Q: The target is an SRPBCC family protein from Puniceibacterium antarcticum.

Target sequence: MRVNFTAQEDIKAPLDQVFAELSDFEAILAAVTQQGGEVQRTDDGDATGVGSRWSSAFELNDKMREITVTLTEYVPPNAMAFVAVSAGIELQARVDLVALTSVETRVDVVVDMLPKTMSARLLMQPMKLARGKLADKFQSRVKTYAKELETRLNHTA

Starting minibinder: DDLIEELKDFRELFKFYFPDDDDDLGIVVSVLGFIIKLLKKFKDGDIDEEEFLDELEDYLKNEEKVPDEEAEDFIEFMREVLEELEQ

Co-folded model of the target and the binder:
Amino acid sequence: MRVNFTAQEDIKAPLDQVFAELSDFEAILAAVTQQGGEVQRTDDGDATGVGSRWSSAFELNDKMREITVTLTEYVPPNAMAFVAVSAGIELQARVDLVALTSVETRVDVVVDMLPKTMSARLLMQPMKLARGKLADKFQSRVKTYAKELETRLNHTA
Amino acid sequence: DDLIEELKDFRELFKFYFPDDDDDLGIVVSVLGFIIKLLKKFKDGDIDEEEFLDELEDYLKNEEKVPDEEAEDFIEFMREVLEELEQ
């Protein structure tokens, strides 16, 4: 059993600039955890590539939690894929970018959530009851992020 | 025991990422909370597996208005989970 989310957004910015912003994994992970926690690179590599890994530890409900993200595909400036693991849930994410024009980029995001523990399986049943609304929320958040990124790139470009 | 705590952890994570301001997603928090309540009763011996499933089905169909087919699928899954827990 798995839960799948997809979104597509067109960003009025050049492909290379969009990819560079989306490749700031430490900033993205810090934002996703929404905690004052630290994001640390945990792999042995010097450069970003397949096998690059980051972790963030944060406190929630008086317990320390950890999310680990591993880059599984890295094809600048067109594609990246990740596996994120936290608390028995595995997220498989893929981001594909294509230039529509020299100043407009299409970004496709696909996320699959796979439960790896009994408790994750139990969580995902209620989520299936609200799947349509969760999908709407996911797409809205991606759209909001894309608008913010577009604004940032056009203001500072 | 570990399961109940993990479910509480997931509930808090879900509330953190999806604040209850959005009533459309409240069903996830509500259903998870009801399952946690039932698991505590089951652990304490206050209800057995059949009572657990009956209460959950009634909750899904009557309070959350889950369509009968979806509720029955949910209950089938929960039966499998409870049988695994008893092993």

A: Every structure and binding verdict here comes from computation, not measurement.

Q: What do the binder replacements p.Leu3Lys and p.Asp24Tyr do?

A: The design is predicted to bind more weakly. It has no reliable modelled position, so the new contacts are unknown. Leu3 lies against the target's Met118, Ser119 and Leu122, a largely greasy patch that may suit lysine poorly, while tyrosine cannot keep Asp24's salt bridge to target Lys133. The start remains the running best.

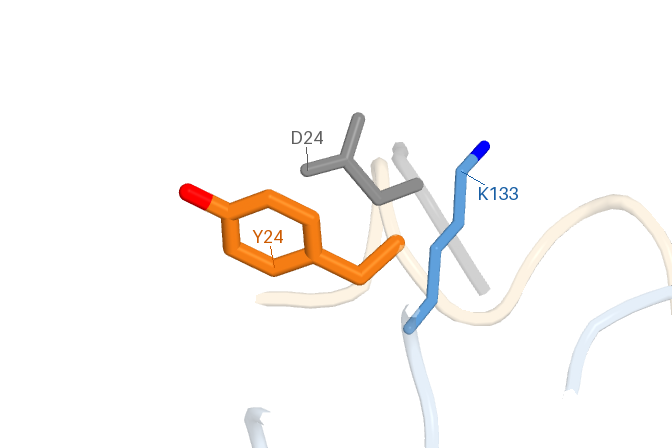
Binder p.Asp24Tyr beside target Lys133, with old side chains gray, new ones orange and target residues blue. In every panel, a dashed line is a polar contact in that particular model; the description keeps to bonds found in a majority of the models.

Q: How about p.Val28Gly, p.Val31Ile, p.Phe74Arg and p.Glu84Met?

A: These are predicted to destabilize the complex and are dropped. The binder's placement is again uncertain. Originally Val28, Val31 and Phe74 surround target Pro126, and Glu84 pairs with target Arg121. Glycine removes a side chain and may loosen helix 2, and methionine removes a charge, but neither can be singled out.

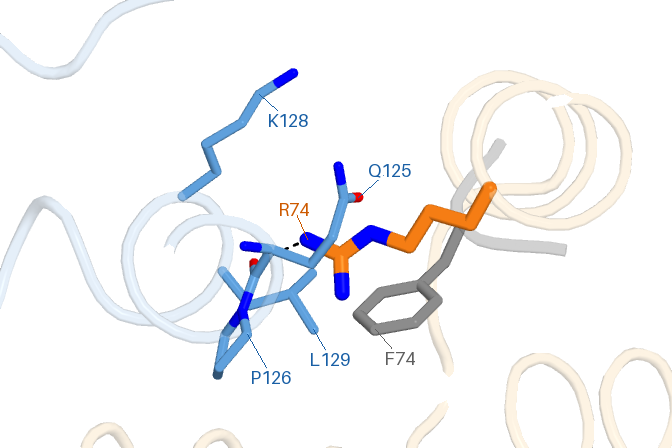
Binder p.Phe74Arg with target Gln125, Pro126, Lys128 and Leu129.

Q: And p.Phe10Leu with p.Phe16Tyr, in helix 1?

A: This design is predicted to bind far more tightly and becomes the running best. Leu10 keeps the target's Ser119 and Leu123 but gives up Ala87, Ile89 and Ala120. Position 16 moves from target Thr33 and Gln34 to Leu60, and binder Phe14 gains target Leu123 and Met127. Perhaps the smaller leucine lets the helix settle better, though the replacements are not tested separately.

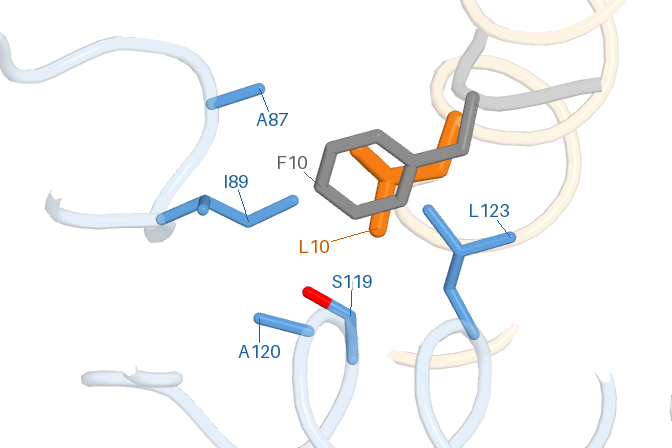
Binder p.Phe10Leu with target Ala87, Ile89, Ser119, Ala120 and Leu123.

Q: What happens with p.Phe14Lys, p.Val28Ile, p.Phe74Asp and p.Phe77Ile?

A: Much weaker binding is predicted, so the running best stands. No dependable arrangement emerges. Phe14 rests on the target's Leu123, Met127 and Leu134, where burying a lysine is probably costly. Helix 4 also loses the rings that meet target Gln125, so the blame may be shared.

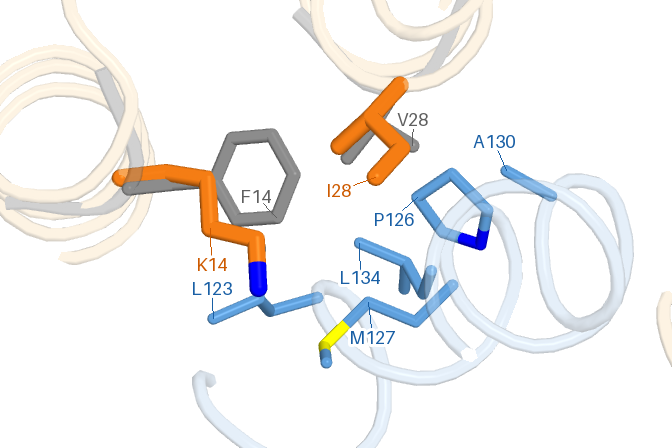
Binder p.Val28Ile and p.Phe14Lys with target Leu123, Pro126, Met127, Ala130 and Leu134.

Q: What about p.Glu6Gln, p.Glu12Asp, p.Asp73Glu and p.Phe74Gln?

A: Together they are predicted to stabilize the complex, and all enter the running best. Gln74 leaves target Pro126 but stays against Gln125 and Leu129, adding a hydrogen bond to the Gln125 backbone that phenylalanine's ring cannot make. Asp12 keeps the hydrogen bond to target Asn61 and adds a salt bridge to Arg65. Gln6 still bonds to target Ser119, and position 73 still only grazes Gln125. The new polar links plausibly explain the gain.

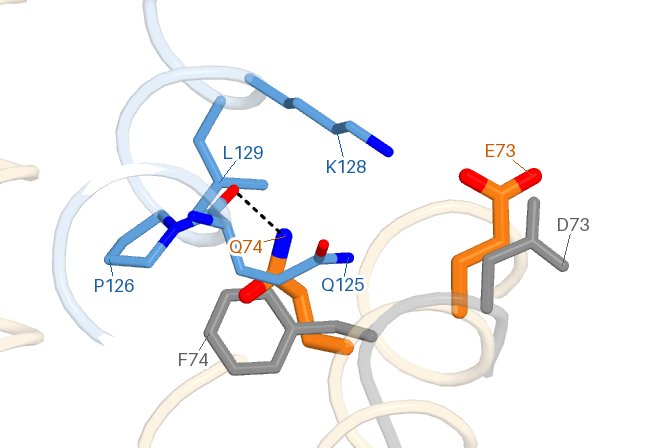
Binder p.Phe74Gln and p.Asp73Glu with target Gln125, Pro126, Lys128 and Leu129.

Q: How do p.Phe18Ile and p.Val81Lys fare?

A: They are predicted to destabilize the complex and are not kept. Phe18, in a loop, lies against the target's Leu134, Lys137 and Arg141, whereas isoleucine only brushes Leu134 and Arg141. Lys81 keeps valine's contacts with target Met118 and Leu122 but brings positive charge near Arg121, whose salt bridge with binder Glu84 disappears. Either replacement could contribute.

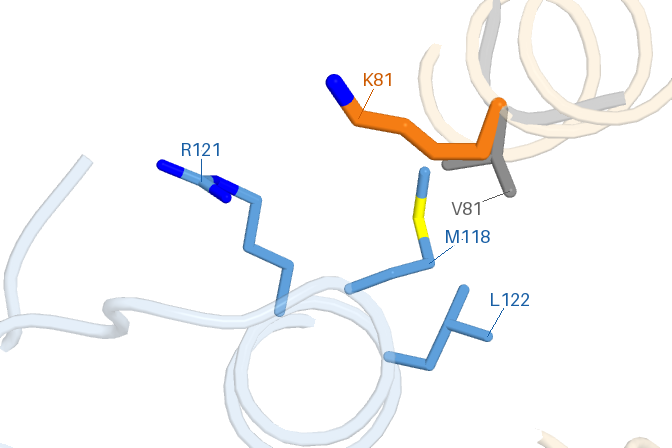
Binder p.Val81Lys with target Met118, Arg121 and Leu122.

Q: What of p.Asp24Glu and p.Leu25Val, in helix 2?

A: Predicted binding is about the same, and the running best stays. Glu24 adds a salt bridge to target Lys133, and Val25 touches Lys137 as well as Lys133 and Leu134. Elsewhere, binder Tyr16 loses a hydrogen bond to target Gln35. An exposed salt bridge may be worth little because water competes for both charges.

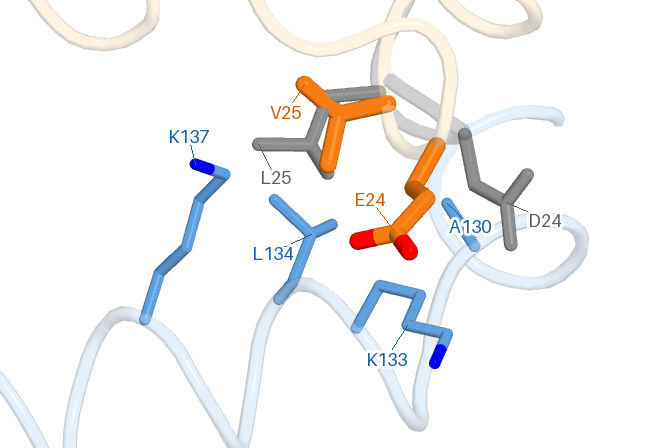
Binder p.Leu25Val and p.Asp24Glu with target Ala130, Lys133, Leu134 and Lys137.

Q: And p.Leu10Glu with p.Leu13Phe?

A: The pair is predicted to bind far more weakly and is discarded. Glu10 forms a salt bridge with target Arg65, but loses Ser119 and puts a charge against the greasy Leu123. Phe13 reaches beyond Arg65 to target Phe58 and Leu60, while binder Tyr16 loses Phe58. Partly buried charge or crowding by the ring may outweigh the added contacts.

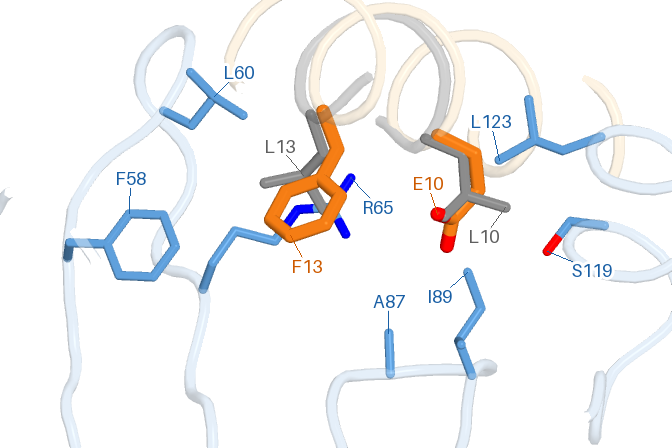
Binder p.Leu10Glu and p.Leu13Phe with target Phe58, Leu60, Arg65, Ala87, Ile89, Ser119 and Leu123.

Q: What follows from p.Leu13Glu and p.Val31Leu?

A: Weaker binding is predicted, and neither is carried forward. Glu13 keeps leucine's contact with target Arg65 and adds a salt bridge, while position 31 still touches target Pro126. The contacts do not explain the decline, though a carboxylate may be unwelcome near the target's Phe58 and Leu60.

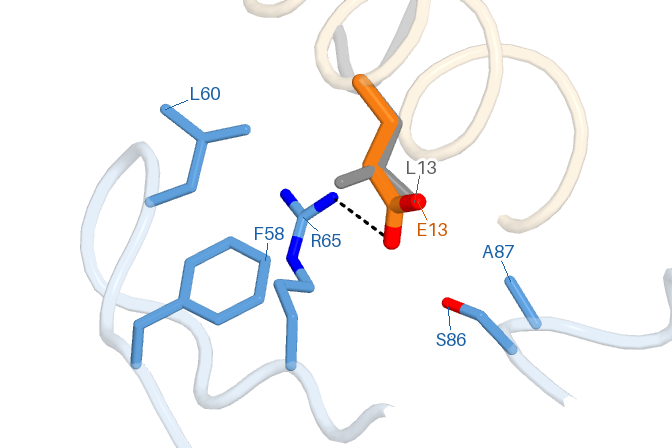
Binder p.Leu13Glu with target Phe58, Leu60, Arg65, Ser86 and Ala87.

Q: What about p.Asp2Thr and p.Tyr17Phe?

A: The design is predicted to bind more tightly and takes over as the running best. Position 2 has no lasting target contact before or after, and position 17 keeps its backbone hydrogen bond to target Arg141. Shedding the hydroxyl may suit the nonpolar surroundings, but no new contact accounts for the gain.

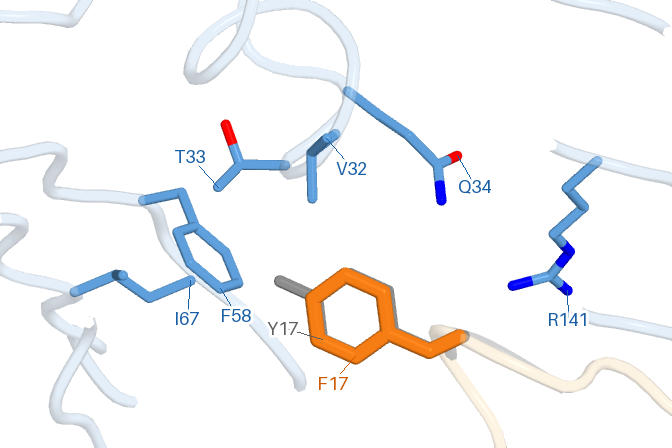
Binder p.Tyr17Phe with target Val32, Thr33, Gln34, Phe58, Ile67 and Arg141.

Q: How about p.Tyr16Asp and p.Phe17Ile?

A: These are predicted to destabilize the complex, leaving the running best in place. Tyr16 lies against the target's Gln34, Phe58 and Leu60, and hydrogen-bonds to Gln35 and the Thr33 backbone. Asp16 keeps only Leu60 of these and bonds to Asn61, which binder Asp12 lets go. Ile17 retains the backbone bond to Arg141, so the missing ring at 16 seems the likelier cause.

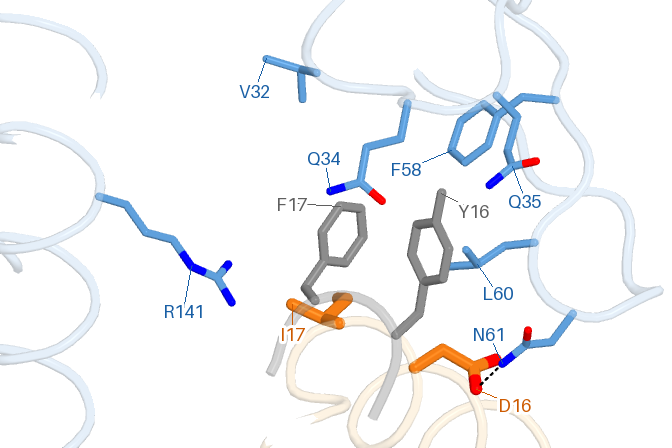
Binder p.Tyr16Asp and p.Phe17Ile with target Val32, Gln34, Gln35, Phe58, Leu60, Asn61 and Arg141.

Q: What do p.Leu13Met, p.Asp24Met, p.Val29Pro and p.Glu84Lys do?

A: Predicted binding is essentially unchanged, and they are not adopted. Met13 only skims the target's Phe58, Leu60 and Arg65, which leucine contacts more fully. The salt bridges from position 24 to target Lys133 and from 84 to Arg121 vanish, and Lys84 sits near that arginine's like charge. Position 29 makes no regular contact either way. Those bridges appear dispensable, unless something compensates.

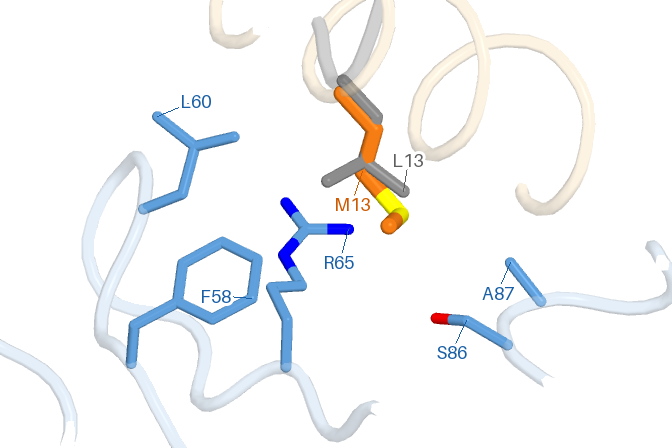
Binder p.Leu13Met with target Phe58, Leu60, Arg65, Ser86 and Ala87.

Q: And p.Phe18Ile with p.Ile27Arg?

A: This combination is predicted to destabilize the complex greatly and is set aside. Ile18 keeps target Leu134 but loses Lys137 and Arg141. Arg27 trades isoleucine's nonpolar contact with target Leu129 for a hydrogen bond to its backbone. Both designs with Ile18 fall back, suggesting that the ring matters, although each includes another replacement.

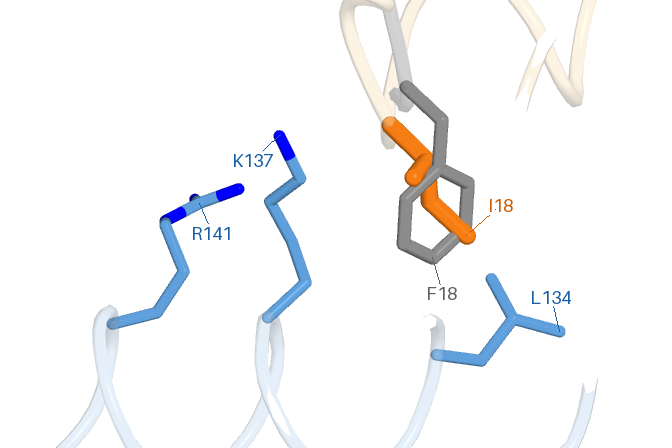
Binder p.Phe18Ile with target Leu134, Lys137 and Arg141.

Q: What happens with p.Tyr16Phe, p.Asp22Ser, p.Leu25Phe and p.Glu73Asp?

A: The complex is predicted to be about as stable, so the running best holds. Phe16 loses tyrosine's hydrogen bonds but still lies against the target's Gln34, Phe58 and Leu60, hinting that the ring matters more than the hydroxyl. Ser22 gives up a salt bridge to target Lys137, Phe25 gains contact with that lysine, and Asp73 hydrogen-bonds to target Gln125. Gains and losses may cancel.

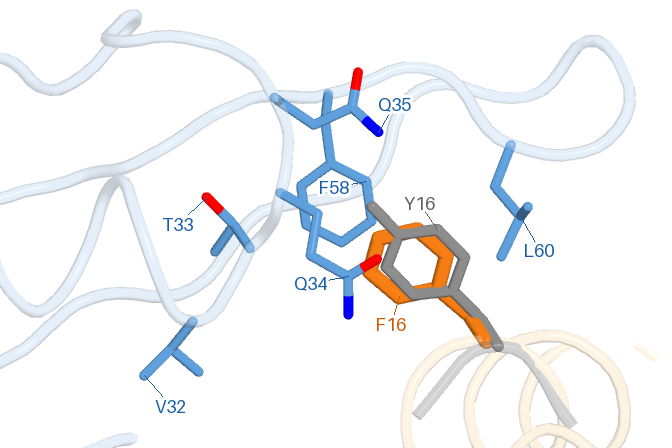
Binder p.Tyr16Phe with target Val32, Thr33, Gln34, Gln35, Phe58 and Leu60.

Q: What about p.Asp24Glu and p.Leu25Val, now on the running best with Thr2 and Phe17?

A: Again predicted binding hardly changes, and the pair is left out. Val25 adds target Lys137 as before, but this time Asp24 has the salt bridge to Lys133 and Glu24 merely touches that residue. The bridge thus comes and goes with little apparent effect.

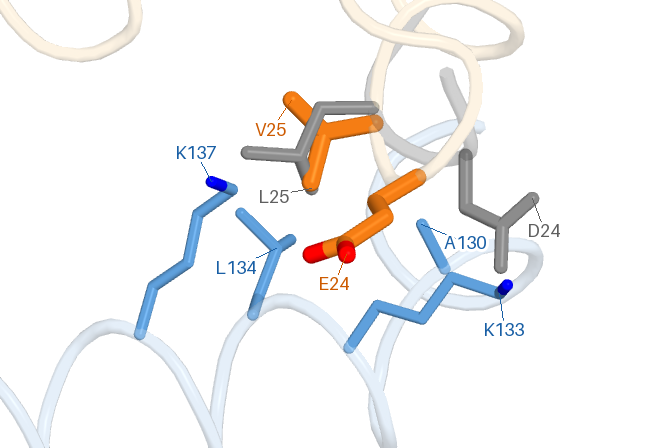
Binder p.Leu25Val and p.Asp24Glu with target Ala130, Lys133, Leu134 and Lys137.

Q: Which design is best overall?

A: The one carrying p.Asp2Thr, p.Glu6Gln, p.Phe10Leu, p.Glu12Asp, p.Phe16Tyr, p.Tyr17Phe, p.Asp73Glu and p.Phe74Gln. It is predicted to bind far more tightly than the start, with a confidently modelled interface.

Final sequence: DTLIEQLKDLRDLFKYFFPDDDDDLGIVVSVLGFIIKLLKKFKDGDIDEEEFLDELEDYLKNEEKVPDEEAEEQIEFMREVLEELEQ

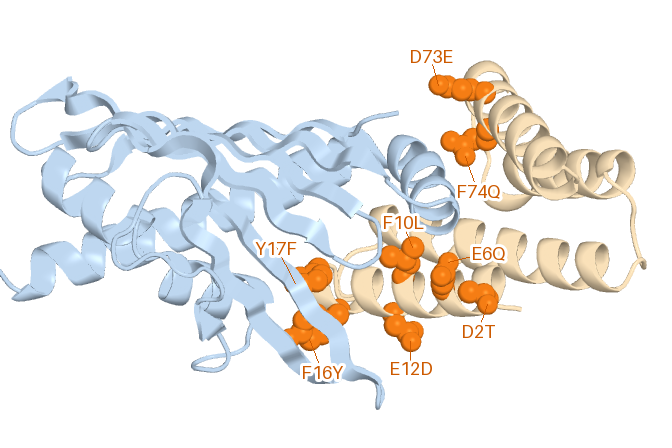
The final complex, with the target pale blue, the binder pale orange and side chains that differ from the start as orange spheres.

Q: What does this target want from a binder?

A: The predictions favor nonpolar side chains along the target's helical stretch from Met118 to Leu134, supplied by binder Leu3, Leu7, Leu10, Phe14, Ile27, Val28, Phe77 and Val81. They also favor leucine or methionine at 13, an aromatic ring at 16 against target Phe58 and Leu60, and phenylalanine at 17 and 18 near target Arg141. Polar residues suit the edges, with Gln6 at target Ser119, Asp12 at Asn61 and Gln74 at the Gln125 backbone, while positions 22, 24, 25 and 84 look tolerant.

They disfavor charges at binder positions 3, 10, 13, 14, 16, 27, 74 and 81, even where a salt bridge forms, and loss of the ring at 18. Because replacements always come in groups, each preference for a single position is an inference.